# Nanobody substitutions against a Clostridium NUMOD4 domain-containing protein

The target is a NUMOD4 domain-containing protein from Clostridium, possibly just one domain of it. The site centres on a helix of mixed hydrophobic and polar residues, along with neighbouring loops.

Target sequence: MLLKIPGYNNYFLSDDGRVFNKDMKELKLRQFKNTSYVRLSKDGIRKTLSVNKLLFDIYNLQETHLPLGDDEIGVRYNYSHYFFTNKLRCYNVKTRRFLKPIIRNDYISYSLCINKRKTVVYPLNYLRSFFKEDNLCV

Starting nanobody: QVQLQESGGGLVQAGGSLRLSCAASGSSISIYKMGWYRQAPGKEREFVAAIRSGGSTEYADSVKGRFTISRDNAKNTVYLQMNSLKPEDTAVYYCAVIFIFTGEPGYWGQGTQVTVSS

Backbone model:
């Protein structure tokens, strides 16, 4: 699926995080701290945008295959097959299961396996860095 | 995909009131900034009001003091209370999700007509 990037009429984002111009040429992404960035032009001004944040803006309210509750939303962890929810759950799209949380010192974390590497991630910290506190019920 | 449906429009006399509703289905809108926009015949669509998930609001200068945006997240619905209506408020009113990171409106509803007679 390929959708126009809001406010950037000459650019398109696929649901797997690839970015295309109006000529359907795939743009090169820049990696920083496990996050991909893309530079887009708007009104002659170039801006660097996080691809994962664009995926959220564009695809989070599209038809979703995530088994979420009525007031629950999912946020992809980087470009992985894991989604965190605003209820601090973690869904694995590949196994179609919610992970069991690791609870330590009243914090919830998850051990994720991405490209055969294990990483412990704290969904609350990730979601806070992803959203402004004023605009998020987490 | 989320779908927005506006309702509550109609014909009203100048000085009257209307309350618009924007019901969302398909996904929760509770974390999103939501907006109302309007488009008069032959004019560009213009911003009217917005409300953040935490309840803070913004208004266009032309409607401040007369219009009130509110939300009921349990009903997945946003409202626009329009008081002291003027003929220049005549337009199709649209509800939109305001995207969190780009700040752009999207997932537009079909609109509801508001007509204010003198």
């Amino acid at each position: 699926m390929l959708l126009k990037i809001p406010g950037y009429n000459n650019y398109f984002l696929s649901d797997d995080g690839r970015v295309f111009n109006k000529d359907m040429k795939e743009l090169k992404l820049r990696q920083f701290k496990n996050t991909s960035y893309v530079r887009l032009s708007k009104d002659g001004i170039r801006k660097t945008l996080s691809v994962n944040k664009l995926l959220f803006d564009i695809y989070n309210l599209q038809e979703t295959h995530l088994p979420l509750g009525d007031d629950e939303i999912g946020v992809r962890y980087n470009y992985s097959h894991y989604f965190f929810t605003n209820k601090l759950r973690c869904y694995n799209v590949k196994t179609r299961r919610f992970l069991k949380p690791i609870i330590r010192n009243d914090y919830i974390s998850y051990s994720l396996c991405i490209n055969k590497r294990k990483t412990v991630v704290y969904p609350l910290n990730y979601l806070r860095s992803f959203f402004k506190e004023d605009n998020l019920c987490v | 995909q989320v779908q927005l449906q506006e309702s509550g429009g109609g014909l009203v006399q100048a000085g009257g009131s209307l309350r618009l509703s924007c019901a969302a289905s398909g996904s929760s809108i509770s974390i999103y900034k939501m907006g109302w926009y309007r488009q008069a015949p032959g004019k560009e669509r213009e911003f009217v009001a917005a409300i953040r998930s935490g309840g803070s609001t913004e208004y266009a200068d032309s409607v401040k003091g007369r219009f009130t945006i509110s939300r009921d997240n349990a009903k997945n619905t946003v409202y626009l209370q329009m008081n002291s209506l003027k003929p220049e408020d005549t337009a199709v009113y649209y509800c939109a999700v305001i995207f969190i990171f780009t700040g752009e409106p999207g997932y537009w509803g079909q609109g509801t007509q508001v007509t204010v007679s003198s």

Numbering is sequential along each chain and follows no antibody scheme. Initially, the binder's CDR3 gathers around target Asp57, while CDR1 lies against target Phe56, Leu61 and Ile73. Structures and outcomes alike are computed, so every verdict comes from a prediction rather than an experiment. Each round makes substitutions in the template, meaning the best binder design so far, and is compared with it.

## Round 1: Y32R and F101Y

With Y32R in CDR1 and F101Y in CDR3, the modelled interaction gets weaker. Both original rings lean on target Phe56, and binder Tyr32 also hydrogen-bonds to target Asn60. Added charge or polarity may suit this hydrophobic surface poorly, but the variant cannot be placed reliably, and neither substitution can be singled out.

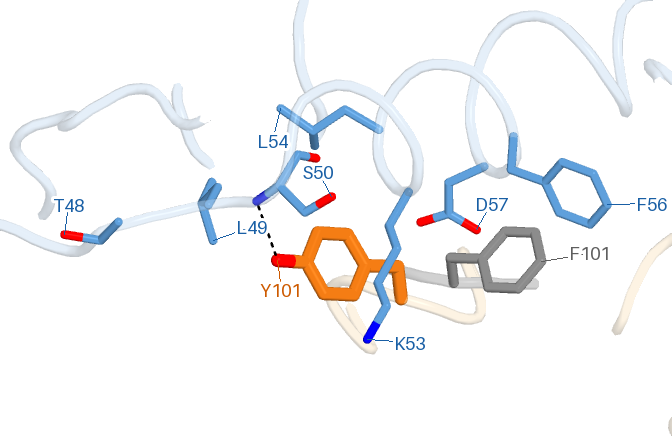
F101Y near target Lys53, Phe56 and Asp57, with the old side chain gray, the new one orange and target residues blue. Only one of the repeated predictions is pictured each time, with dashes for its possible hydrogen bonds; the text goes by what most predictions agree on, which may be fewer bonds.

## Round 2: T102I

T102I in CDR3 is predicted to bind far better. Threonine hydrogen-bonds to target Asp57 through both backbone and side chain. Isoleucine keeps the backbone bond and trades the hydroxyl for packing against target Pro6, Leu54, Asp57 and Ile58, while binder Phe99 also reaches that Ile58. Covering this largely nonpolar patch is probably worth more than the lost bond. The variant becomes the template.

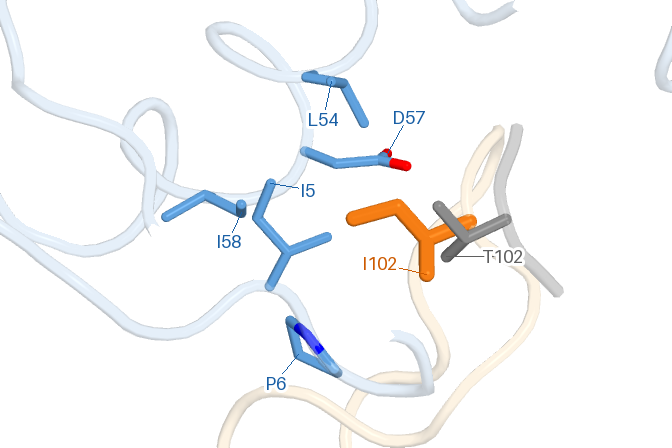
T102I among target Pro6, Leu54, Asp57 and Ile58.

## Round 3: Y32V, F99Y, F101E and Y107R

The predicted effect of Y32V, F99Y, F101E and Y107R is strongly negative, and no dependable complex emerges. All replace aromatic residues facing the target. Binder Phe101 normally sits among target Phe56, Phe130 and Phe131, where glutamate would bring a charge close to target Asp57. That is one plausible cause among several.

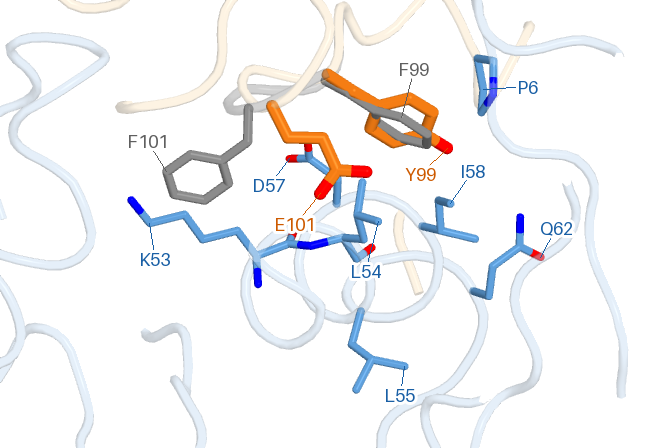
F101E and F99Y overlaid on the template's pose, near target Pro6, Lys53 and Asp57.

## Round 4: G26L and G54K

Combining G26L in CDR1 with G54K in CDR2 makes the modelled interaction stronger. Neither glycine has a consistent target contact. The leucine now grazes target Thr64, and the lysine rests against target Asp134, where opposite charges may help. Their separate contributions are unknown, and both enter the template.

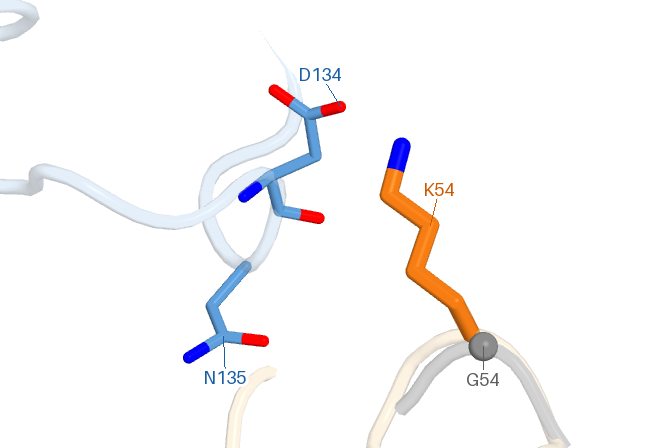
G54K beside target Asp134 and Asn135.

## Round 5: I31G

I31G in CDR1 has a large negative predicted effect. The isoleucine lies against target Phe56 and Ile73, whereas the glycine variant has no trustworthy placement. Glycine removes the side chain and frees the backbone, which this particular template apparently cannot absorb.

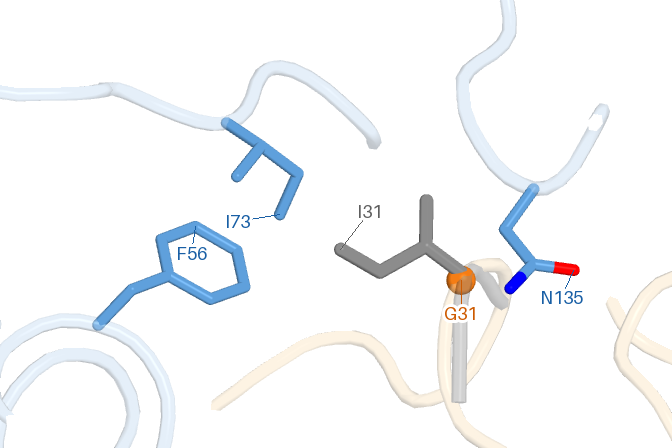
I31G overlaid on the template's pose, near target Phe56 and Ile73.

## Round 6: S30V and I31G

A design carrying S30V and I31G is predicted to bind much worse. Binder Ser30 only brushes target Asp71, and a valine there seems insufficient to replace the neighbouring isoleucine's packing. The binding geometry is again uncertain.

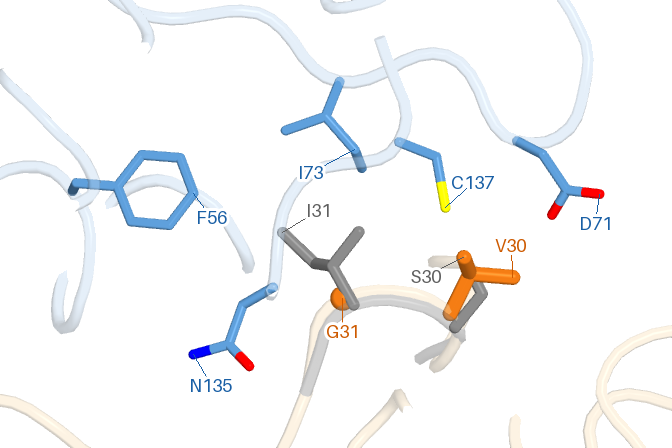
I31G and S30V overlaid on the template's pose, near target Phe56, Asp71 and Ile73.

## Round 7: S28T and F101Y

The modelled interaction gets weaker with S28T and F101Y. In CDR1, position 28 exchanges a hydrogen bond to target Asp71 for packing on target Ile73. Binder Tyr101 retains the backbone bond to target Asp57, but leaves the target's Phe56, Phe130 and Phe131 for its Leu49 and Leu54, hydrogen-bonding to the target Ser50 backbone. The hydroxyl may draw the ring out of its aromatic cluster, although S28T could share the blame.

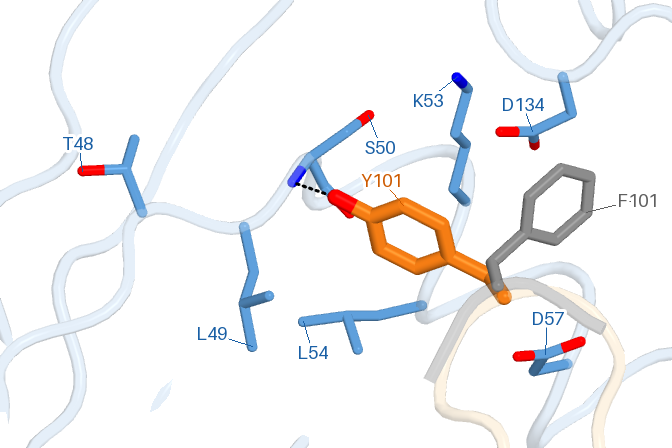
F101Y near target Leu49, Ser50, Lys53 and Leu54.

## Round 8: S56N

The predicted effect of S56N is essentially neutral. Neither serine nor asparagine engages the target steadily from this CDR2 position, and the template stays unchanged.

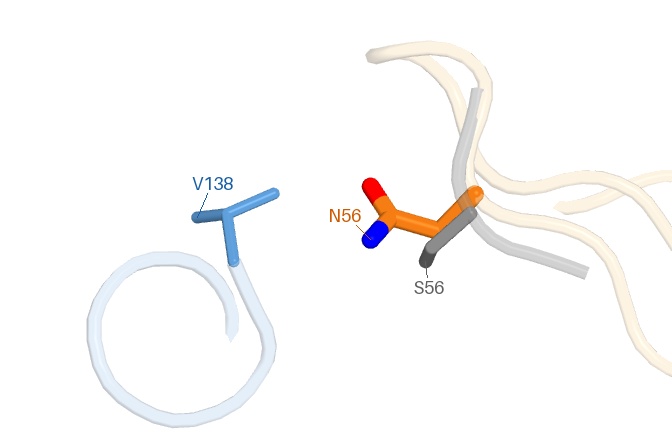
S56N with target Val138.

## Round 9: I31G and S56N

Pairing I31G with S56N leaves the modelled interaction far weaker, without a credible arrangement of the complex. Since S56N alone changes little, the likely cause is losing binder Ile31 from target Phe56 and Ile73 in this background.

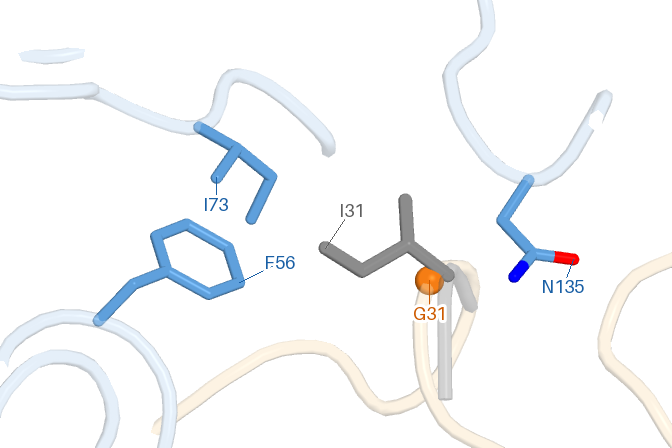
I31G superimposed on the template's pose, with target Phe56, Ile73 and Asn135.

## Round 10: Y32K

On its own, Y32K is predicted to bind far worse. The tyrosine covers target Phe56 and Leu61 and hydrogen-bonds to target Asn60, while the lysine variant cannot be positioned with confidence. A flexible, charged chain is probably a poor stand-in for that flat ring and its hydroxyl.

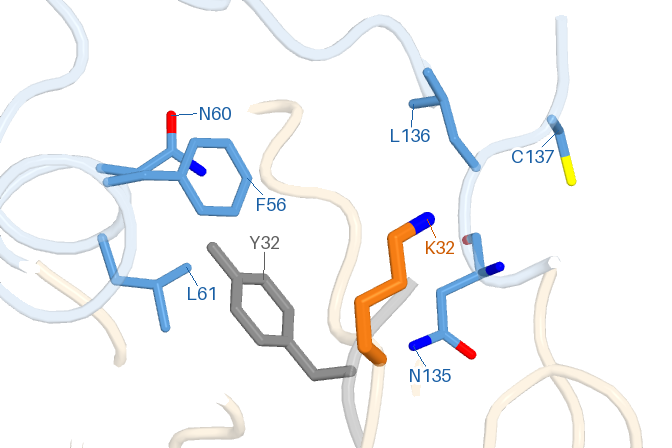
Y32K overlaid on the template's pose, near target Phe56, Asn60 and Leu61.

## Round 11: L26K, V97S, I100F and F101I

Together, L26K, V97S, I100F and F101I have a strongly negative predicted effect. Serine shrinks the hydrophobic surface that binder Val97 offers target Leu61, and F101I takes a ring from the aromatic cluster. Either could matter, but the new contacts are too uncertain to say.

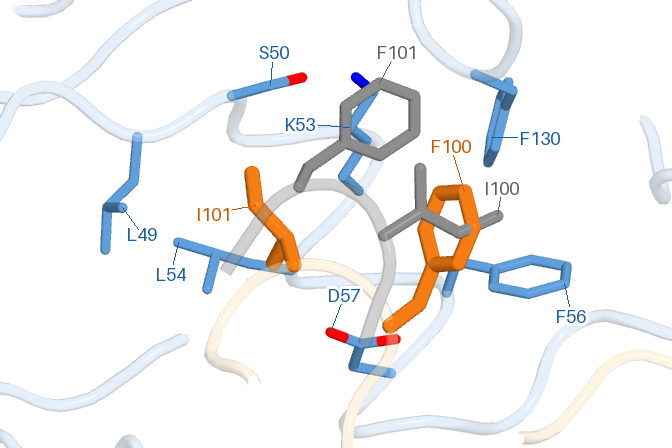
F101I and I100F near target Lys53, Phe56, Asp57 and Phe130.

## Round 12: I100N

I100N in CDR3 makes the modelled interaction much weaker. The backbone hydrogen bond to target Asp57 survives, and asparagine even adds a contact with target Leu136, so the contacts do not explain the drop. Isoleucine may help shape the loop.

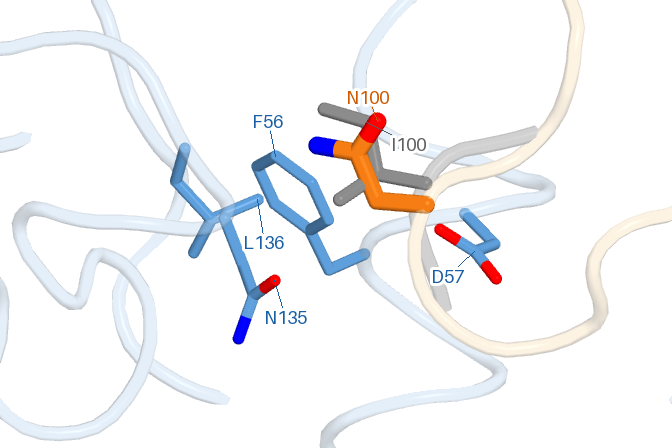
I100N near target Phe56, Asp57 and Leu136.

## Round 13: S30V, I31G, S56N and G103D

With S30V, I31G, S56N and G103D, the nanobody is predicted to bind better, and all four join the template. Binder Gly31 only skims target Ile73, but CDR1 finds other support. Its Val30 rests on target Asp71, its Leu26 forms a backbone-to-backbone hydrogen bond with target His65, and its Ser27 bonds to the target Glu63 backbone.

These gains suggest that the loop resettles, offsetting a substitution that is costly in earlier rounds. G103D in CDR3 is the only previously untried ingredient, but it is never isolated, and neither binder Asp103 nor Asn56 holds a steady target contact.

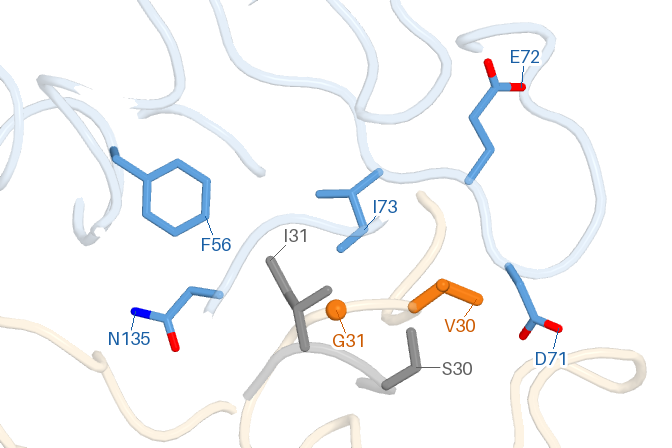
I31G and S30V near target Phe56, Asp71 and Ile73.

## Round 14: Y32F, K54Y, I102H and E104S

After Y32F, K54Y, I102H and E104S, the modelled interaction is far weaker and the placement unreliable. The set removes the tyrosine hydroxyl facing target Asn60 and the glutamate that forms a salt bridge with target Lys42. It also puts polar histidine where isoleucine covers a hydrophobic patch. Binder Lys54 has only a marginal contact to lose, but the damage cannot be apportioned.

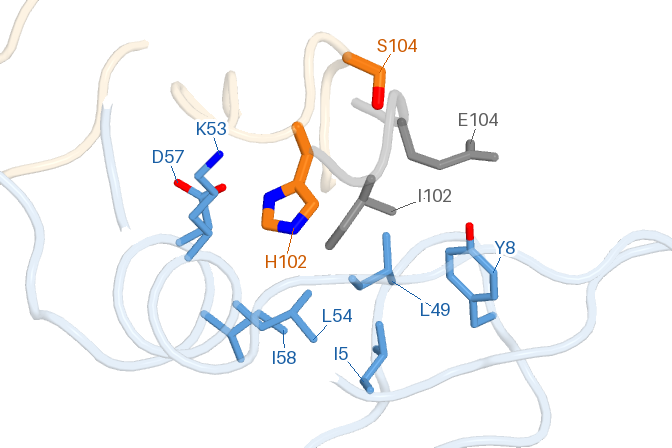
I102H and E104S with target Tyr8, Leu54, Asp57 and Ile58.

## Round 15: Y107F

For Y107F in CDR3, the predicted effect is negative. Phenylalanine still lies against target Leu61 and Gln62, but loses the hydrogen bonds to that Gln62 and the target Ile58 backbone. Because only the hydroxyl is removed, those bonds probably account for the difference.

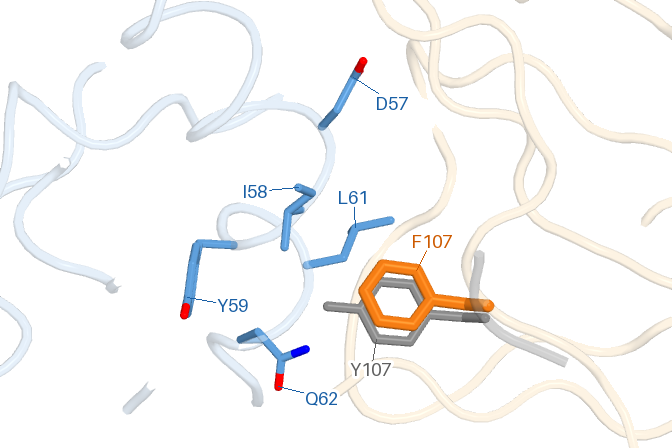
Y107F beside target Ile58, Leu61 and Gln62.

## Round 16: I100P and F101E

The I100P and F101E variant is predicted to bind far worse, with no well-defined complex. Both original residues bond to target Asp57 through their backbones. Proline lacks the necessary amide hydrogen, and glutamate may repel the aspartate while giving up aromatic packing. Either could disrupt this anchor.

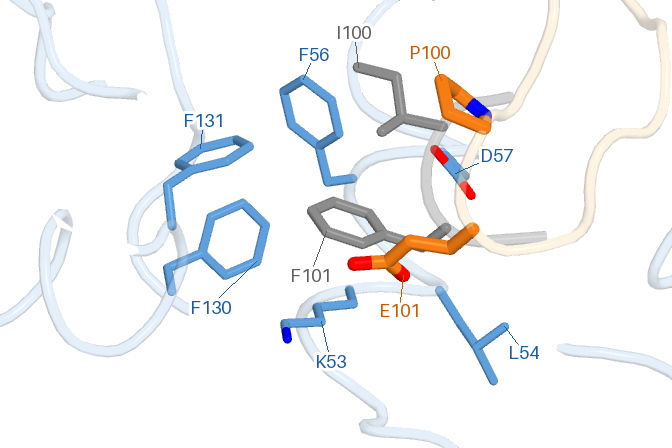
F101E and I100P overlaid on the template's pose, near target Phe56, Asp57, Phe130 and Phe131.

## Round 17: L26F, G31S, I100F and Y107F

Introducing L26F, G31S, I100F and Y107F has a large negative predicted effect. Binder Phe100 gains packing on target Phe56, Phe131 and Asn135, and binder Ser31 grazes target Asp71. However, binder position 26 loses its backbone bond to target His65, binder Phe107 has no lasting contact, and binder Gln1 loses its hydrogen bonds to target Gln62. The added packing apparently cannot offset these losses.

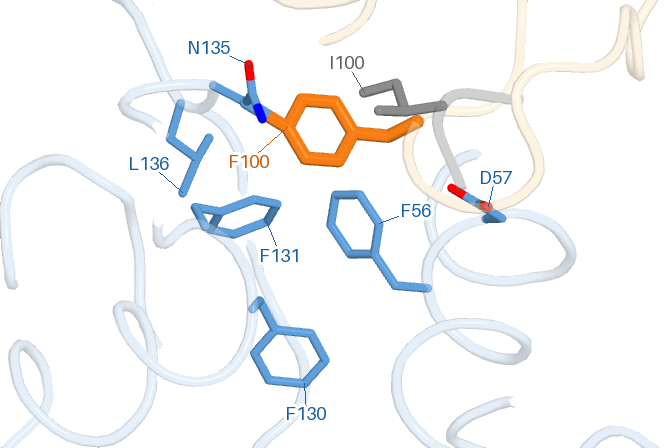
I100F near target Phe56, Phe131 and Asn135.

## The final design: G26L, S30V, I31G, G54K, S56N, T102I and G103D

The best design is the round 13 template, which also carries the substitutions from rounds 2 and 4. It is predicted to bind far better than the starting nanobody, with a confidently modelled interface.

Final sequence: QVQLQESGGGLVQAGGSLRLSCAASLSSIVGYKMGWYRQAPGKEREFVAAIRSKGNTEYADSVKGRFTISRDNAKNTVYLQMNSLKPEDTAVYYCAVIFIFIDEPGYWGQGTQVTVSS

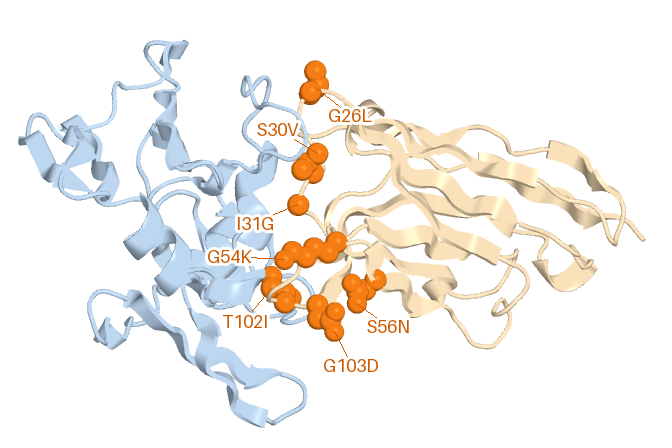
The final complex, with the target pale blue, the binder pale orange and side chains that differ from the start as orange spheres.

## What this target wants from a binder

The predictions favor a CDR3 whose backbone at positions 100 to 102 hydrogen-bonds to target Asp57, surrounded by hydrophobic side chains. Binder Ile102, the only substitution that helps in isolation, covers the patch around target Pro6, Leu54 and Ile58. Binder Phe101 meets the target's phenylalanine cluster, and isoleucine is preferred over asparagine at position 100.

On the flanks, they favor tyrosines at binder positions 32 and 107, each combining packing on target Leu61 with hydrogen bonding. Binder Val97 and Phe99 add nonpolar contact and Glu104 supplies a salt bridge, though none is tested alone.

The predictions argue against lysine at binder position 32 and against removing the hydroxyl at 107. Every combination that replaces binder Phe101 is also predicted to bind worse. Glycine at binder position 31 is best avoided except alongside S30V, S56N and G103D, the one tested setting in which a design carrying it is favored.